The target is the zinc finger C2H2 protein ECU06_1150 from Encephalitozoon cuniculi.

Target sequence: MRCEWEGCQEEIGDNVRGHLLSHIEKDEEARCLWKDCARYGEAQASKHALLAHARRHTGERPFECHLCGKDYTRSDPLKKHLLRHEAVDSKNENLIRKIEYLGQLLAEYRRESLRIMNDIESIRYNIQAMSRKIAYETKGNKSSL

Starting minibinder sequence: NPALERLPRLMDELMRAADRVEWIMKNMDPGDPEDRRDWEELKRDFAETKREFFEAQAEAAAQ

Co-folded model of the target and the binder:
């Protein structure tokens, strides 16, 4: 993949970590200088934190939870996440209630969105017709005699 | 007719408010509280702009 770090024109090969470290070590402030990064120029807590952040840009998220699909740049967060699934088995009822609540919320937003879209469509037609009527009345008043 | 003179501006403002509501409906995550807050704000702005437009339309029609 092509590196989008400020001033870099290289293709990132097999050693993604080494390539990213070469950029990170040049700047004492641990700032991400990846093009279009939402945190461009912001100092991270450490160079290690900056490296983990920068993997967002390179797309390295090889550690995916098989239960919910959440992915991670490192294996340790995934292992902690998987243990959370096991620890929450005793709270399955609470999780089911949360899923049901989110389903209701999505259904309400869907229904409301359809109503509002119909309203907007009607208003757009009304406005277009009115704009034409106003234009004719403005132009035509002096020619009607 | 002062109401008739205001209508082009109000129509443009209402169309822009409608565009913003349409955009957020297509792009928001209903599960995100910040997106829900923006959704409510944009709906309120649309309703207020719509009310102002229809008030001016009614005034212009009464002449």
């Amino acid at each position: 993949m092509r590196c989008e770090w400020e001033g870099c024109q290289e293709e990132i090969g097999d050693n993604v970590r080494g390539h990213l470290l070469s950029h990170i070590e040049k700047d004492e402030e641990a700032r991400c200088l990846w093009k279009d990064c939402a945190r461009y120029g912001e100092a991270q807590a450490s160079k290690h934190a900056l490296l983990a952040h920068a993997r967002r840009h390179t797309g390295e998220r090889p550690f995916e939870c098989h239960l919910c699909g959440k992915d991670y740049t490192r294996s340790d967060p995934l292992k902690k996440h998987l243990l959370r699934h096991e620890a929450v088995d005793s709270k399955n009822e609470n999780l089911i209630r949360k899923i049901e609540y989110l389903g209701q919320l999505l259904a309400e937003y869907r229904r409301e969105s359809l109503r509002i879209m119909n309203d907007i469509e009607s208003i757009r037609y009304n406005i277009q017709a009115m704009s034409r009527k106003i234009a004719y009345e403005t132009k035509g008043n002096k020619s009607s005699l | 007719n002062p109401a008739l003179e205001r209508l082009p501006r109000l129509m443009d403002e209402l169309m822009r408010a409608a565009d913003r509501v349409e955009w957020i409906m297509k792009n928001m995550d209903p599960g995100d509280p910040e997106d829900r807050r923006d959704w409510e704000e944009l709906k309120r702005d649309f309703a207020e702009t719509k009310r102002e437009f229809f008030e001016a339309q009614a005034e212009a029609a009464a002449q």

All structures and effects described here are predictions, untested by experiment.

What happens when the starting binder takes the mutations L10I and W39Y?

The pair is expected to enhance affinity, and this mutant becomes the parent, the design on which further mutations are made. Position 10, in the binder's first helix, has no lasting target contact with either side chain. In its second helix, W39 lies against target Y109, E112 and I116. The smaller tyrosine gives up I116, keeps the others and adds a hydrogen bond to E112, while binder F53 gains contact with target N126. A ring that both packs and hydrogen-bonds may suit this partly polar patch, though neither mutation is tested alone.

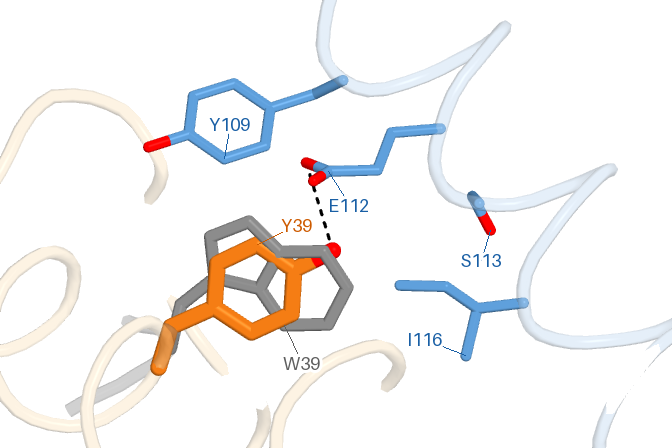
W39Y beside target Y109, E112, S113 and I116, with the old side chain gray, the new one orange and target residues blue. Each close-up shows one of several predicted models, with close polar atoms joined by dashes; the text follows the consensus of the predictions, so the two can differ.

How does the parent respond to D19W, R36Y and Y39E?

A large reduction in affinity is expected, so the parent stays. In the first helix, D19 forms a salt bridge with target R124, which tryptophan cannot do. In the second, R36 only grazes target L105, but Y39 is hydrogen-bonded to target E112, and a glutamate there would remove the ring and face a like charge. The mutant cannot be placed reliably on the target, so these explanations are inferred from the parent.

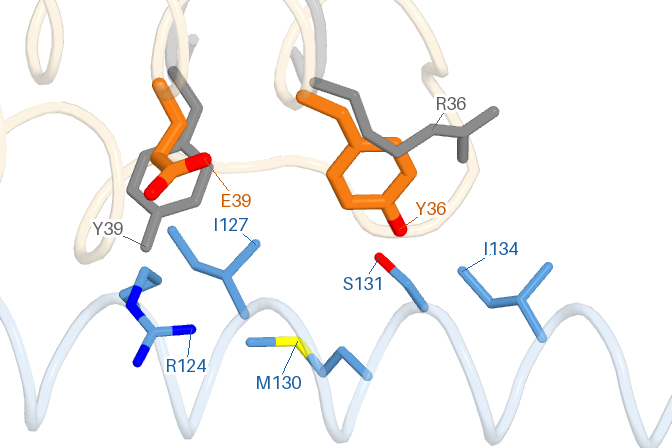
Y39E and R36Y, with the parent laid onto the new pose and target R124, I127, M130, S131 and I134 drawn.

What do L7M, D19A and P30N do together?

They are expected to reduce affinity and are dropped. In the parent, first-helix L7 rests against target M130 and I134, and P30, in the loop between the helices, lies on target L106 and Y109. Methionine remains hydrophobic, but alanine cannot pair with target R124, and asparagine makes the loop more polar and probably more flexible. With no dependable pose for the mutant, any of these could contribute.

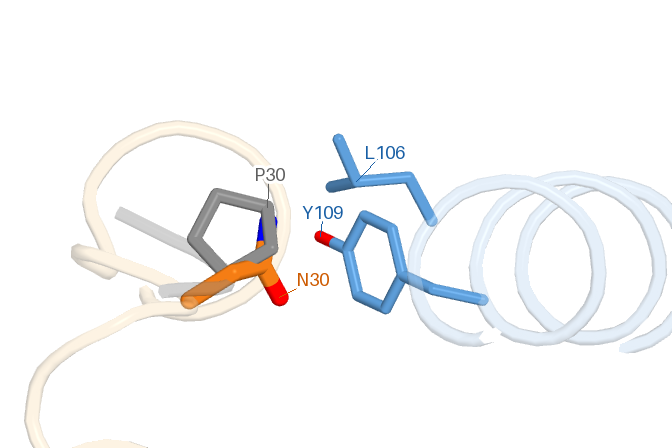
P30N beside target L106 and Y109.

What about D19S, E22D and K50Y?

This combination is expected to reduce affinity sharply, leaving the parent in place. Each mutation alters a salt bridge: first-helix D19 and E22 pair with target R124, and second-helix K50 pairs with target D119 while lying against I123. Serine and tyrosine remove the charge, and aspartate keeps it with a shorter reach. Poorer charge pairing is a plausible cause, although the mutant's position on the target is uncertain.

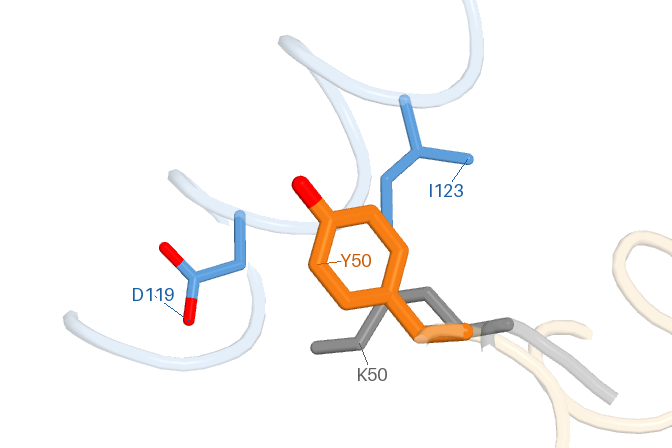
K50Y beside target D119 and I123.

How does a mutant with M15I, D19E and V21I fare?

Reduced affinity is expected, and it is set aside. All three sites are in the first helix, where M15 touches target I127 and V21 touches target I120. The mutations preserve hydrophobicity or charge but alter shape, including a longer acid opposite target R124. Fit may therefore matter as well as chemical class, but no trustworthy pose is available to show how.

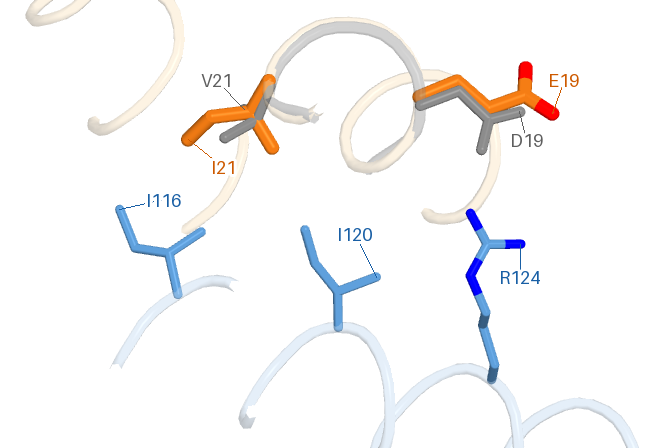
V21I and D19E beside target I116, I120 and R124.

What follows from M11Y, D19E and Q57N?

These mutations are expected to reduce affinity greatly and are not kept. First-helix M11 sits among target I127, M130, S131 and I134, a mostly hydrophobic patch that may accept flexible methionine more readily than a rigid ring. Second-helix Q57 hydrogen-bonds to target N126 and touches M130, and the shorter asparagine might not reach them. The new contacts are unresolved. Every mutant that changes D19 has fared poorly, but each carries other mutations too.

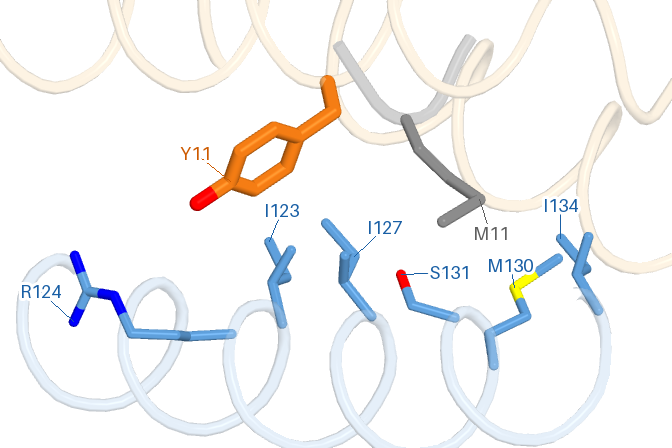
M11Y beside target I123, R124, I127, M130, S131 and I134.

What is the effect of L7Y with P30F?

The expected result is a steep reduction in affinity, so the parent stands. Aromatic rings replace the leucine against target M130 and I134 and the loop proline against target L106 and Y109. They may be too bulky, and losing proline also removes a constraint on the backbone. Both ideas are tentative, since no convincing bound arrangement emerges.

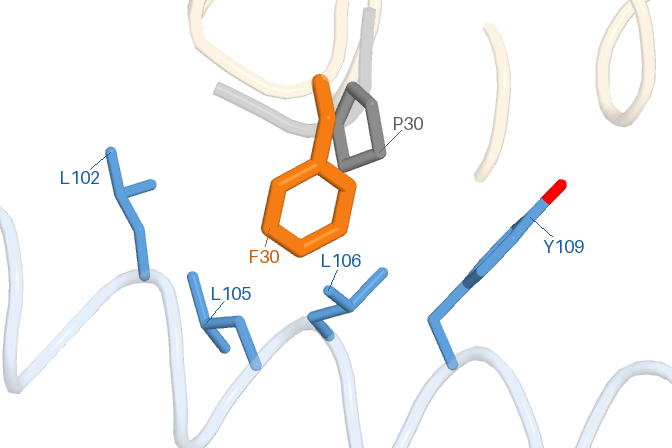
P30F beside target L102, L105, L106 and Y109.

What happens with L4K, M25F and F54Q?

Together they are expected to reduce affinity, and none is retained. In the first helix, L4 contacts target I134 and M25 spans target S113, I116 and M117. In the second, F54 contacts target I123. Lysine and glutamine would bring charged or polar groups toward those isoleucines, while phenylalanine is less adaptable than methionine. Hydrophobic packing probably suffers, though the mutant's pose is too uncertain to confirm it.

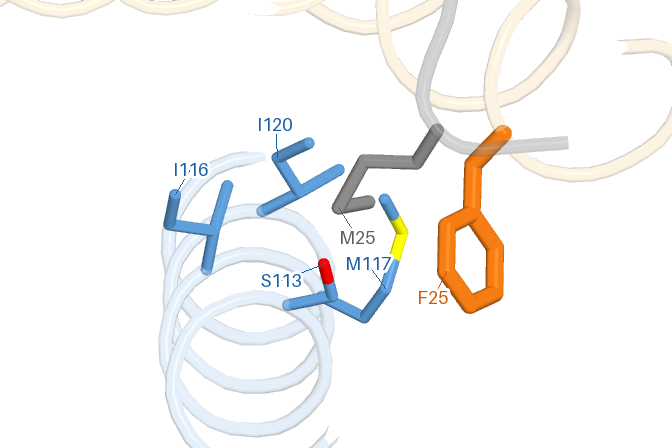
M25F beside target S113, I116, M117 and I120.

How do A3L, M25E and M28L affect the binder?

They are expected to enhance affinity, and all three pass into the new parent. Near the start of the first helix, L3 reaches target I134, where alanine had no steady contact. E25 keeps methionine's contact with target S113 but loses I116 and M117, and loop residue L28 stays on target Y109.

The binder also shifts. Its L7 and I10 now meet target I127, L14 leaves that residue, and M11 trades target M130 and S131 for R124. Added hydrophobic packing near the binder's N-terminus could explain the gain, but no single mutation can be credited.

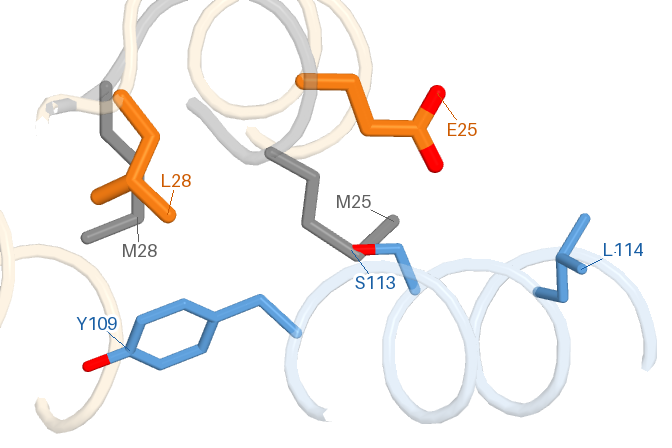
M25E and M28L beside target Y109, S113 and L114, with the previous parent laid onto the new pose.

What comes of A17L, I24F and T49V?

An enhancement in affinity is expected, making this mutant the parent. In the first helix, L17 only brushes target I120, as alanine did, and position 24 has no lasting target contact before or after. Neither does position 49 in the second helix, although nearby F46 gains contact with target I123. The mutated residues' contacts do not explain the result. More hydrophobic side chains might help the binder's own helices settle together.

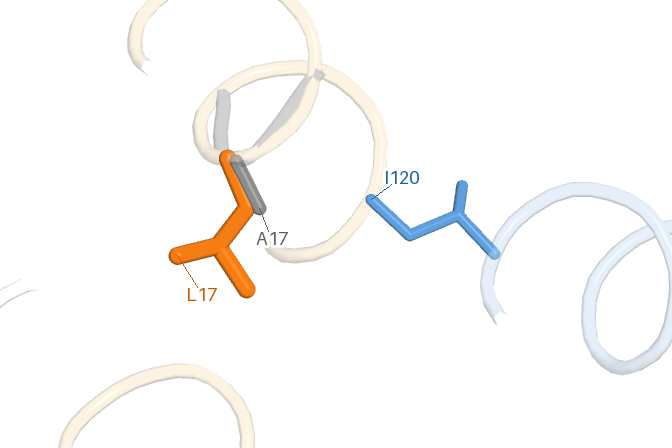
A17L beside target I120, with the previous parent laid onto the new pose.

What if the parent takes L14Q, F24N and D38W?

The mutations are expected to reduce affinity and are discarded. First-helix L14 packs against target I120 and I123, whereas glutamine only skims them and R124. Binder positions 24 and 38, one in each helix, still lack steady target contacts. Binder E25 gains a hydrogen bond to target S113, but binder M15 loses target R124. A polar amide probably suits the isoleucines poorly, though the other mutations could act through the binder's fold.

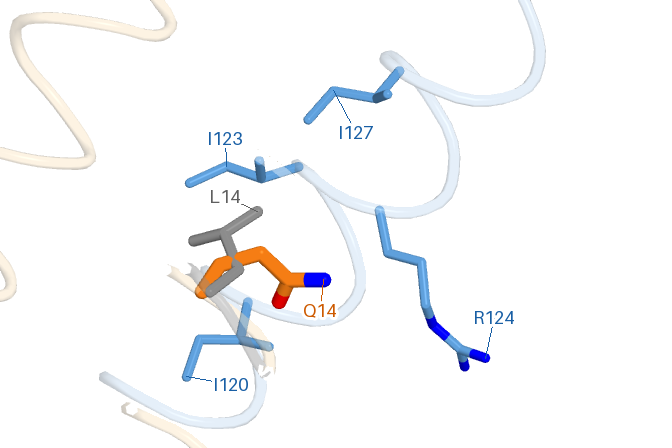
L14Q beside target I120, I123, R124 and I127.

How does the combination of E25L, R36Q and F46V compare?

It is expected to reduce affinity slightly, so the parent is kept. L25 retains target S113, adds L114 and makes a backbone hydrogen bond to R110. In the second helix, R36 lies on target Y109, while Q36 merely grazes that residue and L105. F46 covers target I116, D119, I120 and I123, but valine reaches only I116.

Elsewhere, binder M15 loses target R124, binder R16 meets target E4, and binder E13 comes against the like-charged target D36. The gains at position 25 may partly offset the loss of the broad ring at 46.

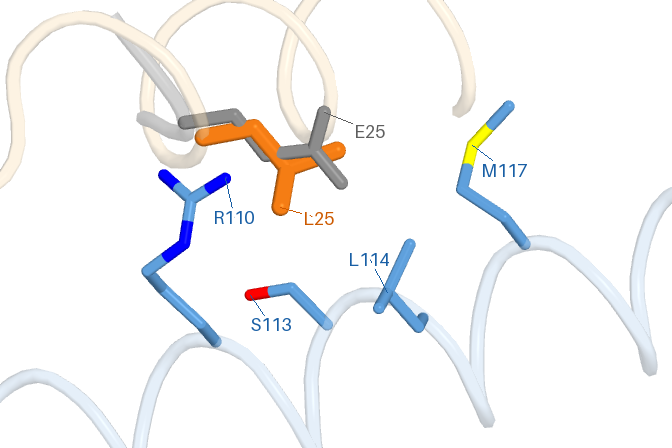
E25L beside target R110, S113, L114 and M117, with the parent laid onto the new pose.

What do I10Y, W23N and R37Q bring?

Affinity is expected to be much reduced, and the parent is unchanged. First-helix I10 rests on target I127, which tyrosine hardly touches. Farther along, N23 hydrogen-bonds to target E42, where tryptophan had no steady contact, and second-helix position 37 stays off the interface.

Binder M11 and L14 gain target Q128 and R124, respectively, and binder D32 forms a salt bridge with target R56. However, binder L3, P30 and F53 lose target I134, L106 and N126, respectively. The new contacts apparently cannot make up for looser packing along the target helix.

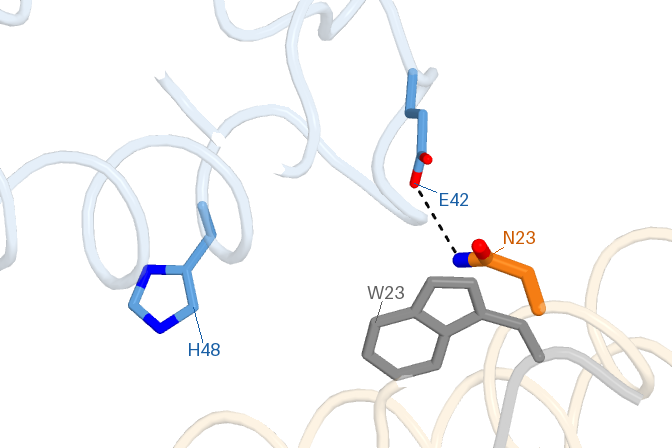
W23N beside target E42 and H48.

What results from W23Y, D38E and Y39L?

This set is expected to reduce affinity severely and is not carried forward. Binder positions 23 and 38 have no steady target contact in either design. The parent's Y39 packs against target Y109 and E112 and hydrogen-bonds to the backbone of Y109 and S113, as well as to the S113 side chain. Leucine keeps the packing but has no hydroxyl for those bonds.

Binder P30 also loses target L106 and Y109, and binder M15 loses target R124, while binder F24, L28 and K50 gain target Y109, L106 and I123, respectively. The missing hydrogen bonds and loop contacts are likely contributors, though Y39L is not tested alone.

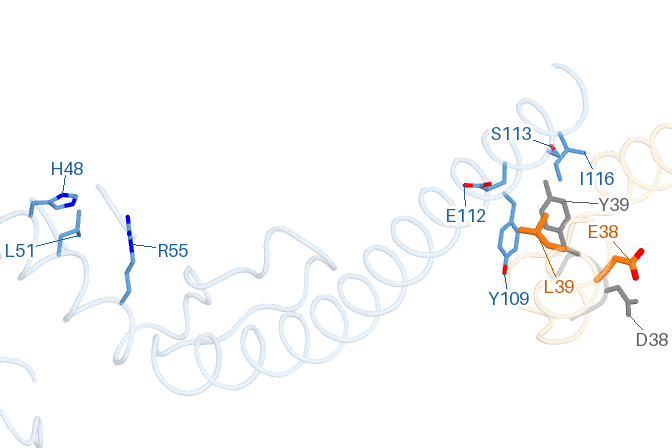
Y39L and D38E with target H48, L51, R55, Y109, E112, S113 and I116.

Which design comes out best?

It carries A3L, L10I, A17L, I24F, M25E, M28L, W39Y and T49V. Together these are expected to enhance affinity greatly over the starting binder, with moderate confidence in the predicted interface.

Final sequence: NPLLERLPRIMDELMRLADRVEWFEKNLDPGDPEDRRDYEELKRDFAEVKREFFEAQAEAAAQ

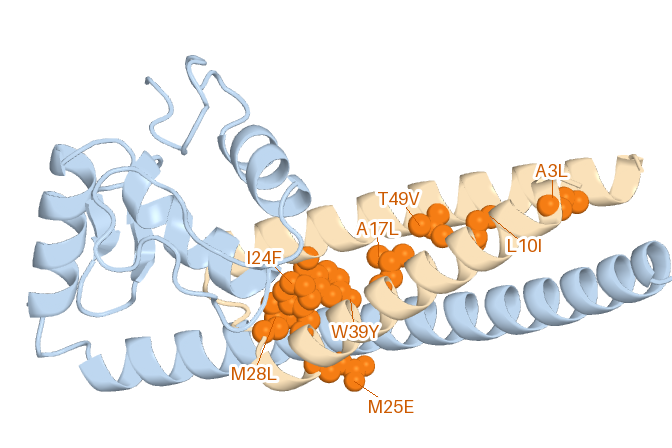
The final complex, with the target pale blue, the binder pale orange and side chains that differ from the start as orange spheres.

What does this target want from a binder?

The predictions favor a long hydrophobic face laid along the target's helical surface from L102 to I134. Aliphatic side chains and methionines at binder positions 3, 4, 7, 10, 11, 14 and 15 cover the target from I120 to I134, and the small binder residues A18 and V21 meet target M117. In the loop, L28 and P30 rest on target Y109, with the proline also reaching neighboring leucines. The second helix contributes broad rings at F46 and F53, a positive charge at K50 opposite target D119, and a tyrosine at 39 that both packs and hydrogen-bonds.

The predictions disfavor mutants with aromatic rings at binder positions 7, 10, 11 or 30, polar replacements at 4, 14 or 30, or leucine or glutamate at 39. Keeping binder D19 also looks prudent, although its salt bridge is not among the final contacts. Because every mutant combines several mutations, these preferences for individual positions remain inferences.